Student: A leucine on one of the target's helices lies against the binder's aromatic side chains. The target is a tetratricopeptide repeat protein from Kamptonema, and the binder is a nanobody.

Target: MKEEIEADYIKAERAYMQGEYAQAVAIIDLLAEKFPDCPSVHLFRGYIYGYGLEEYEIATQEYELVLTLAPHDQELVNNALRGTVYNETLLKVRQNQTRR

Starting binder: QVQLVESGGGLVQAGGSLRLSCAASGNIARIYFAGWYRQTPGSQRELVATIIGSARNPAGNTNYVDSVKGRFTISGDNAKNTVYLQMSSLKPEDTAVYYCNLYFLDVEVQEVLNYWGQGTQVTVSS

Here is the predicted structure of the unmutated complex.
């Protein structure tokens, strides 16, 4: 149970750090399905989708779930909100670039 | 440089209503996440309500502790950088010091910062 989460989480983290985002997504999506109330899983899913795949809307939804699940954990909240600000900044840049 | 001004607390009879306000002053762009918490002496601070701020959804996404659902409403006004807690059907058990907690973007440092209010007393008499 705890050991299963740690093993798969480490695999997803390693894939993400190596730039293997499809593999990281496959692992973290299964963890989120299996442990839907674990805020750390949703935070990292947000990282993979936002910073890795530039899927900013999906990442922001994951960060909002962190805020719902762990409002008392200031480190998790800070990290989720930093990700949200990053996504919003990048969406504005993308919109300006499509304006030719 | 940011200051939070809480207001709206006081003494009220059971069944009554109060509206708490938490206004942020200073050079902020917007509030991203806010909550109201309460505490009685000798107890841990308890979450009451949260609201996730969004430019695309002014009503925000709200969550409540079970003991206040249907009686309390958290809301925000991004134009005033203010978060509210409307409290209705108050019970003696709601007596506590209420604190707001705001997360916002400080435009000078361009970082998300967190501030707590100093607290406002709510006392509900039977």
């Amino acid at each position: 149970m705890k050991e299963e989460i740690e093993a798969d989480y480490i695999k997803a983290e390693r894939a993400y750090m190596q730039g293997e985002y499809a593999q990281a997504v496959a692992i973290i999506d299964l963890l989120a399905e299996k442990f839907p109330d674990c805020p750390s899983v949703h935070l990292f899913r947000g990282y993979i989708y936002g910073y890795g795949l530039e899927e900013y809307e999906i990442a922001t939804q994951e960060y909002e779930l962190v805020l719902t699940l762990a409002p008392h954990d200031q480190e998790l909240v800070n990290n989720a909100l930093r990700g949200t600000v990053y996504n919003e900044t990048l969406l504005k840049v993308r919109q300006n670039q499509t304006r030719r | 440089q940011v200051q939070l001004v809480e207001s709206g607390g006081g003494l009220v009879q059971a069944g009554g209503s109060l509206r708490l306000s938490c206004a942020a002053s200073g050079n902020i762009a917007r509030i991203y996440f806010a909550g109201w918490y309460r505490q009685t002496p000798g107890s841990q601070r308890e979450l009451v309500a949260t609201i996730i701020g969004s430019a695309r959804n002014p009503a925000g996404n709200t969550n409540y502790v079970d003991s206040v659902k249907g009686r309390f409403t958290i809301s925000g006004d991004n134009a005033k950088n203010t978060v509210y807690l409307q409290m209705s059907s108050l019970k003696p058990e709601d007596t506590a010091v209420y604190y707001c907690n705001l997360y916002f973007l400080d435009v000078e440092v361009q970082e998300v910062l967190n501030y707590w209010g100093q607290g406002t007393q709510v006392t509900v008499s039977s």

What surrounds that leucine?

Tutor: That is Leu81, in a nonpolar patch with Leu67, Pro71, Val77 and Val85, bordered by the target's Glu64, Arg82 and Glu88. Numbering runs sequentially along each chain, with no antibody scheme. All structures and effects on binding here are computed, not measured.

Student: My colleague thinks G53R+Q110G binds more poorly than the starting binder. Is that true?

Tutor: Yes, it is predicted to bind far more poorly. Neither binder residue, in CDR2 and CDR3 respectively, has a lasting target contact beforehand, and the variant cannot be placed reliably, so contacts leave this unexplained.

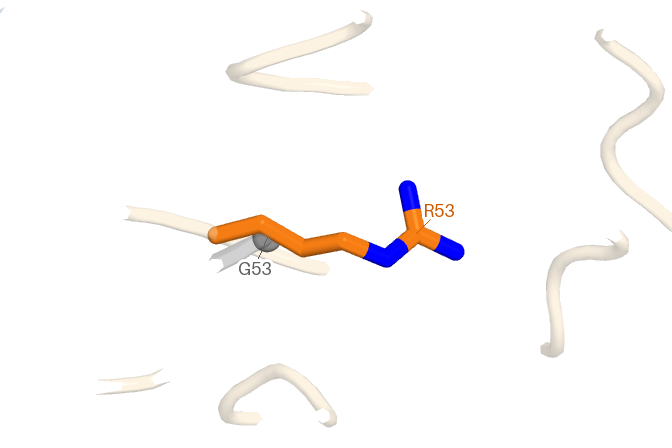
G53R, with no target residue near enough to draw; close-ups show old side chains gray, new ones orange and target residues blue. Here and below, any dashes link polar atoms that lie close in one sampled model; only those that persist from model to model count as bonds in the text.

Student: How would you classify Y32T+Y103A+V112F?

Tutor: As strongly affinity-reducing in the model. In the parent sequence, Tyr32 rests on the target's Thr84 and Val85 and hydrogen-bonds to Glu88, while Tyr103 and Val112 cover Leu81. Losing both tyrosine rings probably strips away packing, though no substitution is isolated.

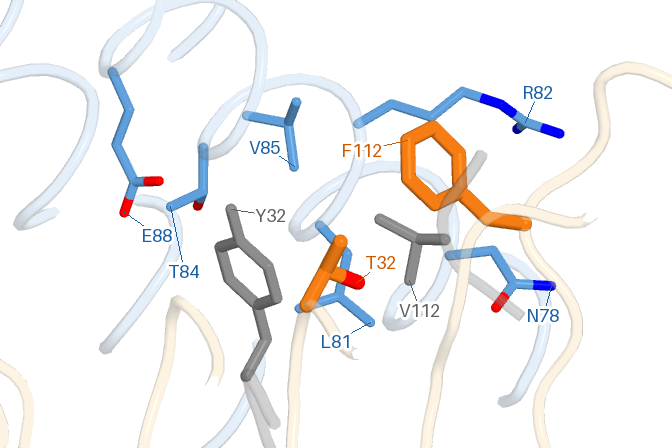
Y32T and V112F beside target Leu81, Thr84, Val85 and Glu88.

Student: Quick check on N57S+E108R: gain, loss, or wash?

Tutor: A predicted wash. Neither original residue holds the target, and Ser57 only grazes its Glu64. The charge reversal at 108 stays out of contact. The parent sequence is unchanged.

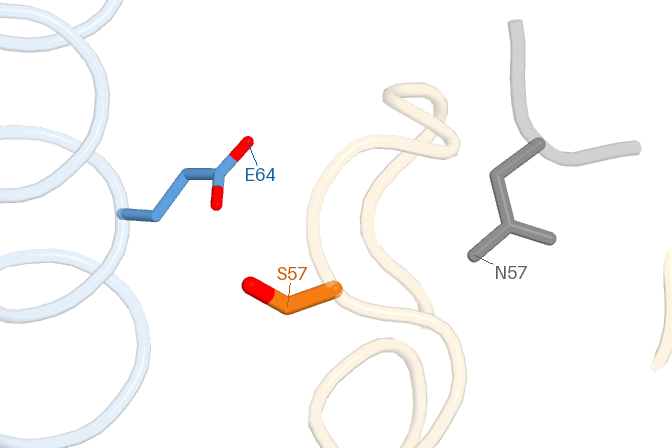
N57S near target Glu64, with the old binder laid onto the new pose.

Student: Is R30M+Y32E+F33Y weaker, as my colleague suspects?

Tutor: Yes, far weaker by prediction, with no dependable binding arrangement. These CDR1 substitutions remove Arg30's salt bridge to target Glu88 and put an acid where Glu88 could repel it. They also add a hydroxyl to Phe33, which sits on the target's nonpolar Leu67, Pro71, Val77 and Leu81. Any could contribute.

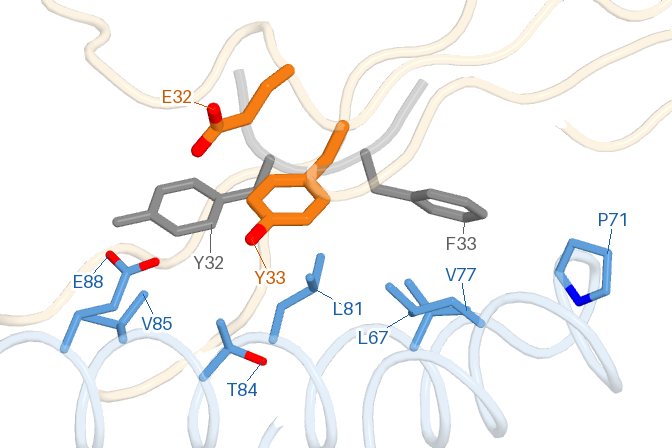
F33Y and Y32E laid onto the earlier pose, near target Leu67, Pro71, Leu81 and Glu88.

Student: Is F33M+Y103R+V112Q enhancing, reducing or neutral?

Tutor: It sharply reduces computed affinity. All the replaced residues touch target Leu81. Charged and polar newcomers plausibly suit that greasy surface poorly, although their placement is uncertain.

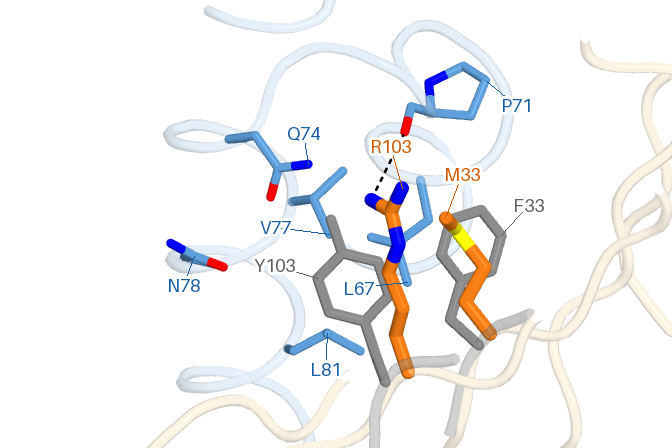
F33M and Y103R beside target Leu67, Pro71, Val77 and Leu81.

Student: And V112I: gain, loss, or wash?

Tutor: A predicted gain. Isoleucine keeps valine's contact with target Leu81 and also reaches Val85, so its extra carbon likely buries more nonpolar surface. The binder's Tyr103 now meets Gln74 too. This becomes the parent sequence.

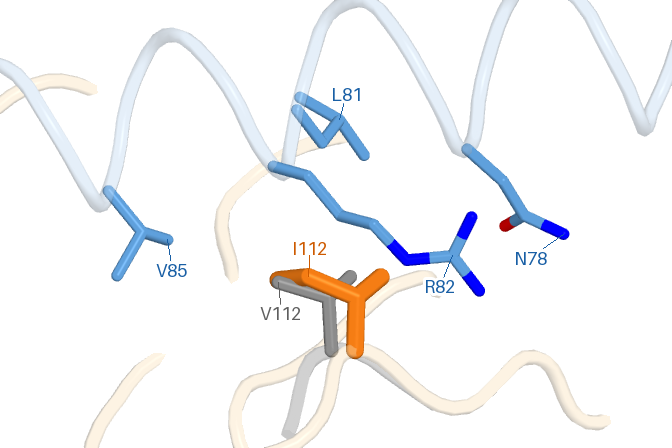
V112I beside target Asn78, Leu81, Arg82 and Val85.

Student: My colleague expects G53R+S54T+I112V to fall below that parent. Do you agree?

Tutor: Yes, modelled binding falls a long way. Restoring valine presumably gives up target Val85, while binder Ser54 has only a faint contact with Glu64 to lose. Arg53 recurs in a variant with no settled pose, which makes it suspect without proving it responsible.

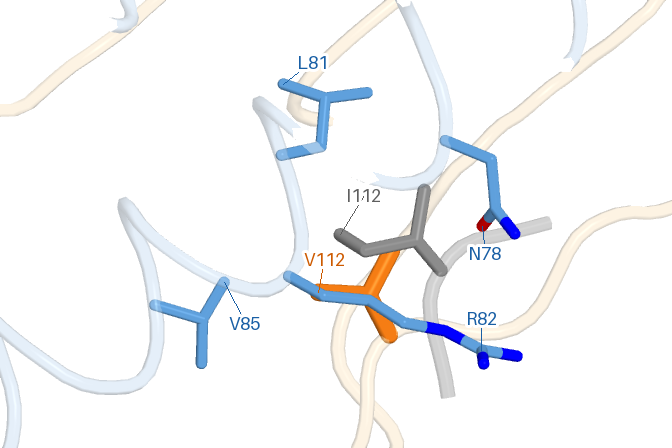
I112V beside target Asn78, Leu81, Arg82 and Val85.

Student: Which class does S54T alone fall into?

Tutor: Neutral, as predicted affinity goes. Threonine hydrogen-bonds to target Glu64 and nestles against it and Thr84, while the binder's Ala55 backbone bonds to Glu88. The added contacts bring no clear benefit, and the parent keeps serine.

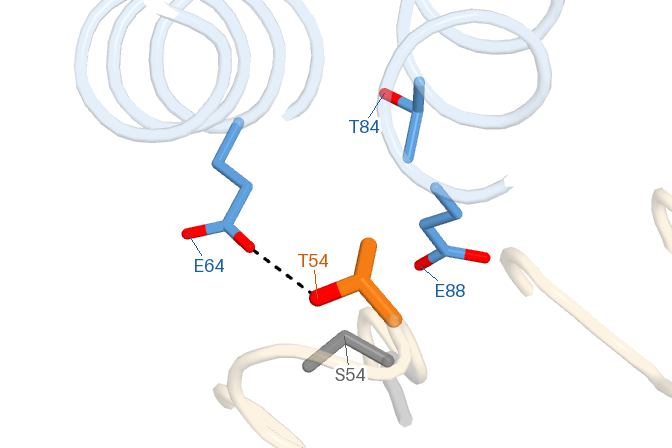
S54T beside target Glu64, Thr84 and Glu88.

Student: Does V107S+L113Q come out ahead, behind or level?

Tutor: Ahead in predicted binding, and both substitutions carry forward. Neither CDR3 position steadily touches the target, before or after, although binder Ala55 gains a backbone hydrogen bond to Glu88. The more polar side chains may act indirectly, through loop shape.

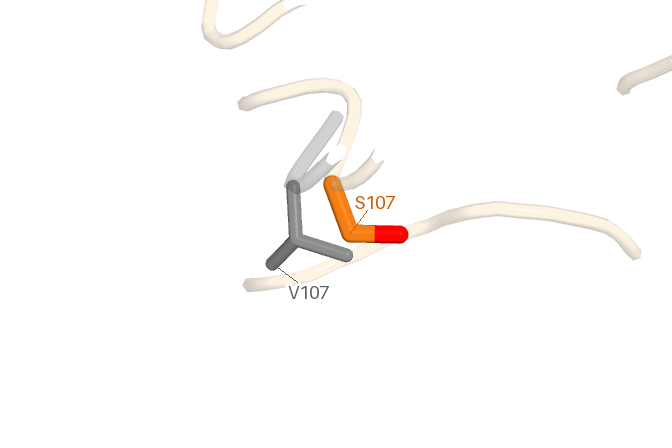
V107S, with no target residue near enough to draw.

Student: Does F33L weaken binding, as my colleague believes?

Tutor: No, predicted binding is comparable. Leucine retains target Pro71 and Val77 but loses Leu67 and Leu81, while binder Ile52 shifts from Glu64 to Thr68. A smaller hydrophobic residue apparently suffices, though Phe33 stays in the parent.

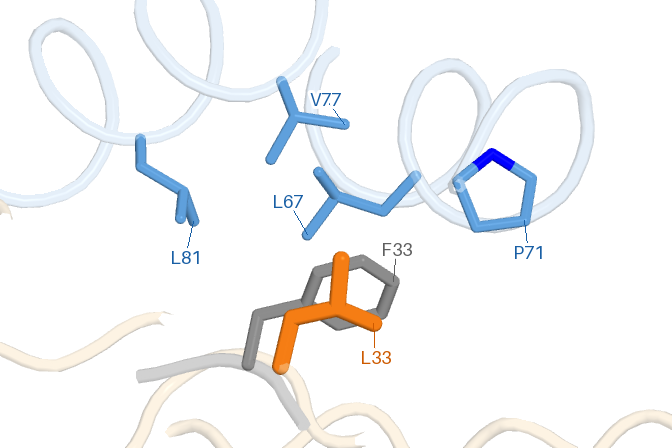
F33L beside target Leu67, Pro71, Val77 and Leu81.

Student: How should I classify Y32R+A55D+I112E?

Tutor: As heavily affinity-reducing in the prediction. The binder's Tyr32 and Ile112 both cover target Leu81 and Val85, where burying charges should be costly. Asp55 might also repel Glu88. Without a trustworthy pose, these remain inferences.

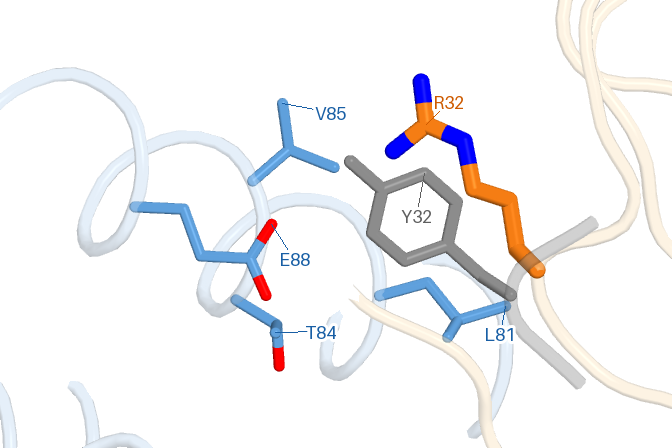
Y32R beside target Leu81, Thr84, Val85 and Glu88.

Student: Quick check on T50N+S54L+Y103R: gain, loss, or wash?

Tutor: A large computed loss, with no convincing complex. Binder Thr50 and Ser54 merely brush the target, whereas Tyr103 lies across its Gln74, Val77 and Leu81. Trading that ring for a charge is a plausible cause, though Y103R is not isolated.

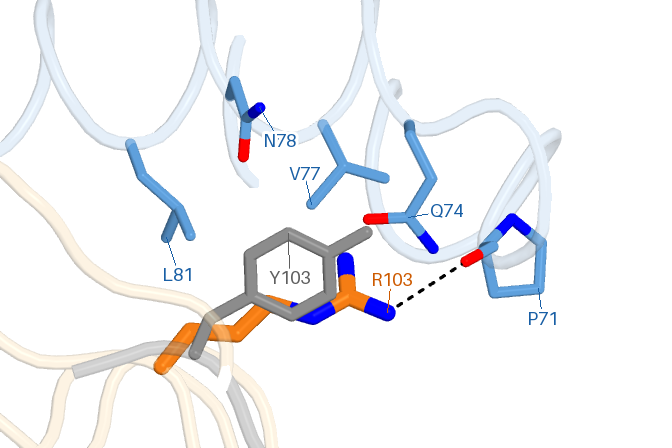
Y103R beside target Gln74, Val77 and Leu81.

Student: My colleague says R30F+Y32D+I52T binds less well. Your opinion?

Tutor: The prediction agrees, by a wide margin. The side chains at 30 and 32 that bond to target Glu88 disappear, and an acid arrives nearby. Threonine also offers less nonpolar surface than binder Ile52, which leans on Glu64 and Leu67. Their effects cannot be separated.

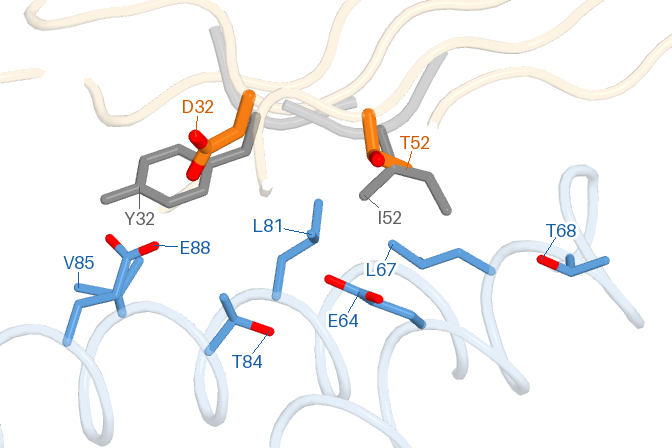
Y32D and I52T laid onto the earlier pose, near target Glu64, Leu67, Val85 and Glu88.

Student: Would you call G53Q+S54T+N57T enhancing, reducing or neutral?

Tutor: Affinity-enhancing in the model, making it the new parent sequence. Thr54 turns serine's light touch into a hydrogen bond to target Glu64 and packing against Thr84. Thr57 skims Glu64, and Gln53, like the glycine, has no stable contact. The binder's Arg56 settles against Thr60 and Gln61, and Ala55 against Glu88, while Arg30 loses its salt bridge.

S54T alone is neutral in an earlier parent, so the benefit may depend on the combination. Position 53 evidently need not be glycine.

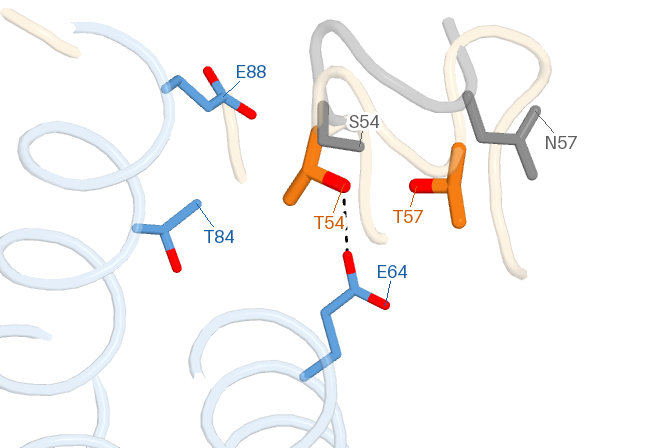
S54T and N57T beside target Glu64, Thr84 and Glu88.

Student: Gain, loss, or wash for F33Y+R56N+I112F?

Tutor: A steep predicted loss, leaving the pose unresolved. Asparagine cannot reproduce binder Arg56's salt bridge with target Glu64. Phe112 may crowd the spot where isoleucine fits against Leu81, Arg82 and Val85, and Tyr33 may bury a hydroxyl unfavorably.

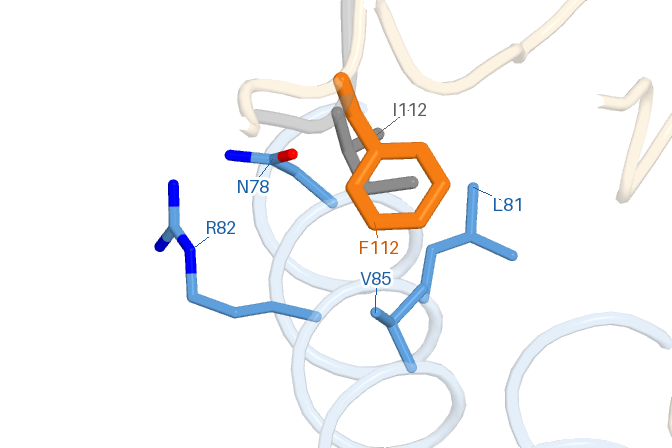
I112F beside target Asn78, Leu81, Arg82 and Val85.

Student: Is A55K a weaker binder, as my colleague thinks?

Tutor: No, computed binding is about the same, and alanine stays. Either residue touches target Glu88 and hydrogen-bonds to it through the backbone, which probably explains why the swap matters little.

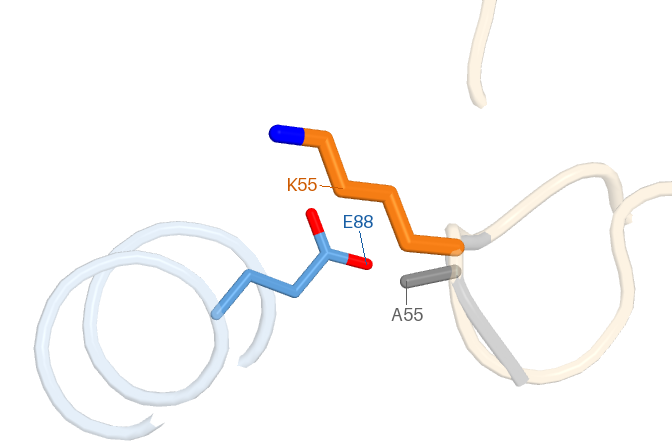
A55K beside target Glu88.

Student: Which design is best overall?

Tutor: The one carrying G53Q+S54T+N57T+V107S+V112I+L113Q, predicted to bind far better than the start, with a confidently modelled interface.

Final binder: QVQLVESGGGLVQAGGSLRLSCAASGNIARIYFAGWYRQTPGSQRELVATIIQTARTPAGNTNYVDSVKGRFTISGDNAKNTVYLQMSSLKPEDTAVYYCNLYFLDSEVQEIQNYWGQGTQVTVSS

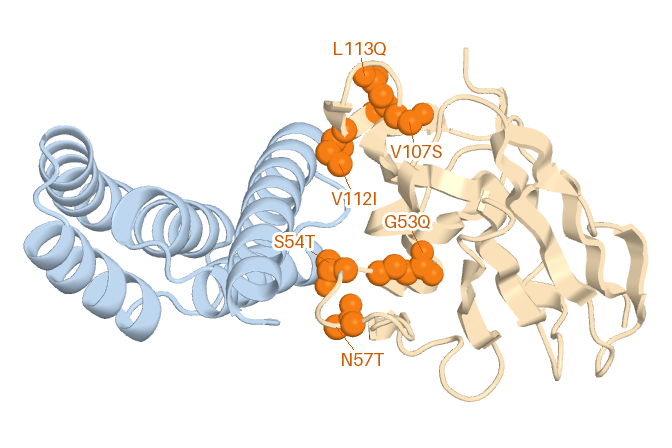
The final complex, with the target pale blue, the binder pale orange and side chains that differ from the start as orange spheres.

Student: So what does this target want from a binder?

Tutor: The predictions favor hydrophobic cover around its Leu81: tyrosines at binder positions 32 and 103, phenylalanine or leucine at 33, and isoleucine over valine at 112, with Ile52 against target Leu67.

Around that patch, they favor polar partners. The binder's Thr54 and Arg56 engage Glu64, Tyr32 and the backbone at 55 bond to Glu88, Glu111 pairs with Arg82, and Asn114 bonds to Gln74.

They disfavor variants with small or charged residues at 32 or 103, polar or aromatic ones at 112, tyrosine at 33 or arginine at 53, although all these warnings come from combined substitutions.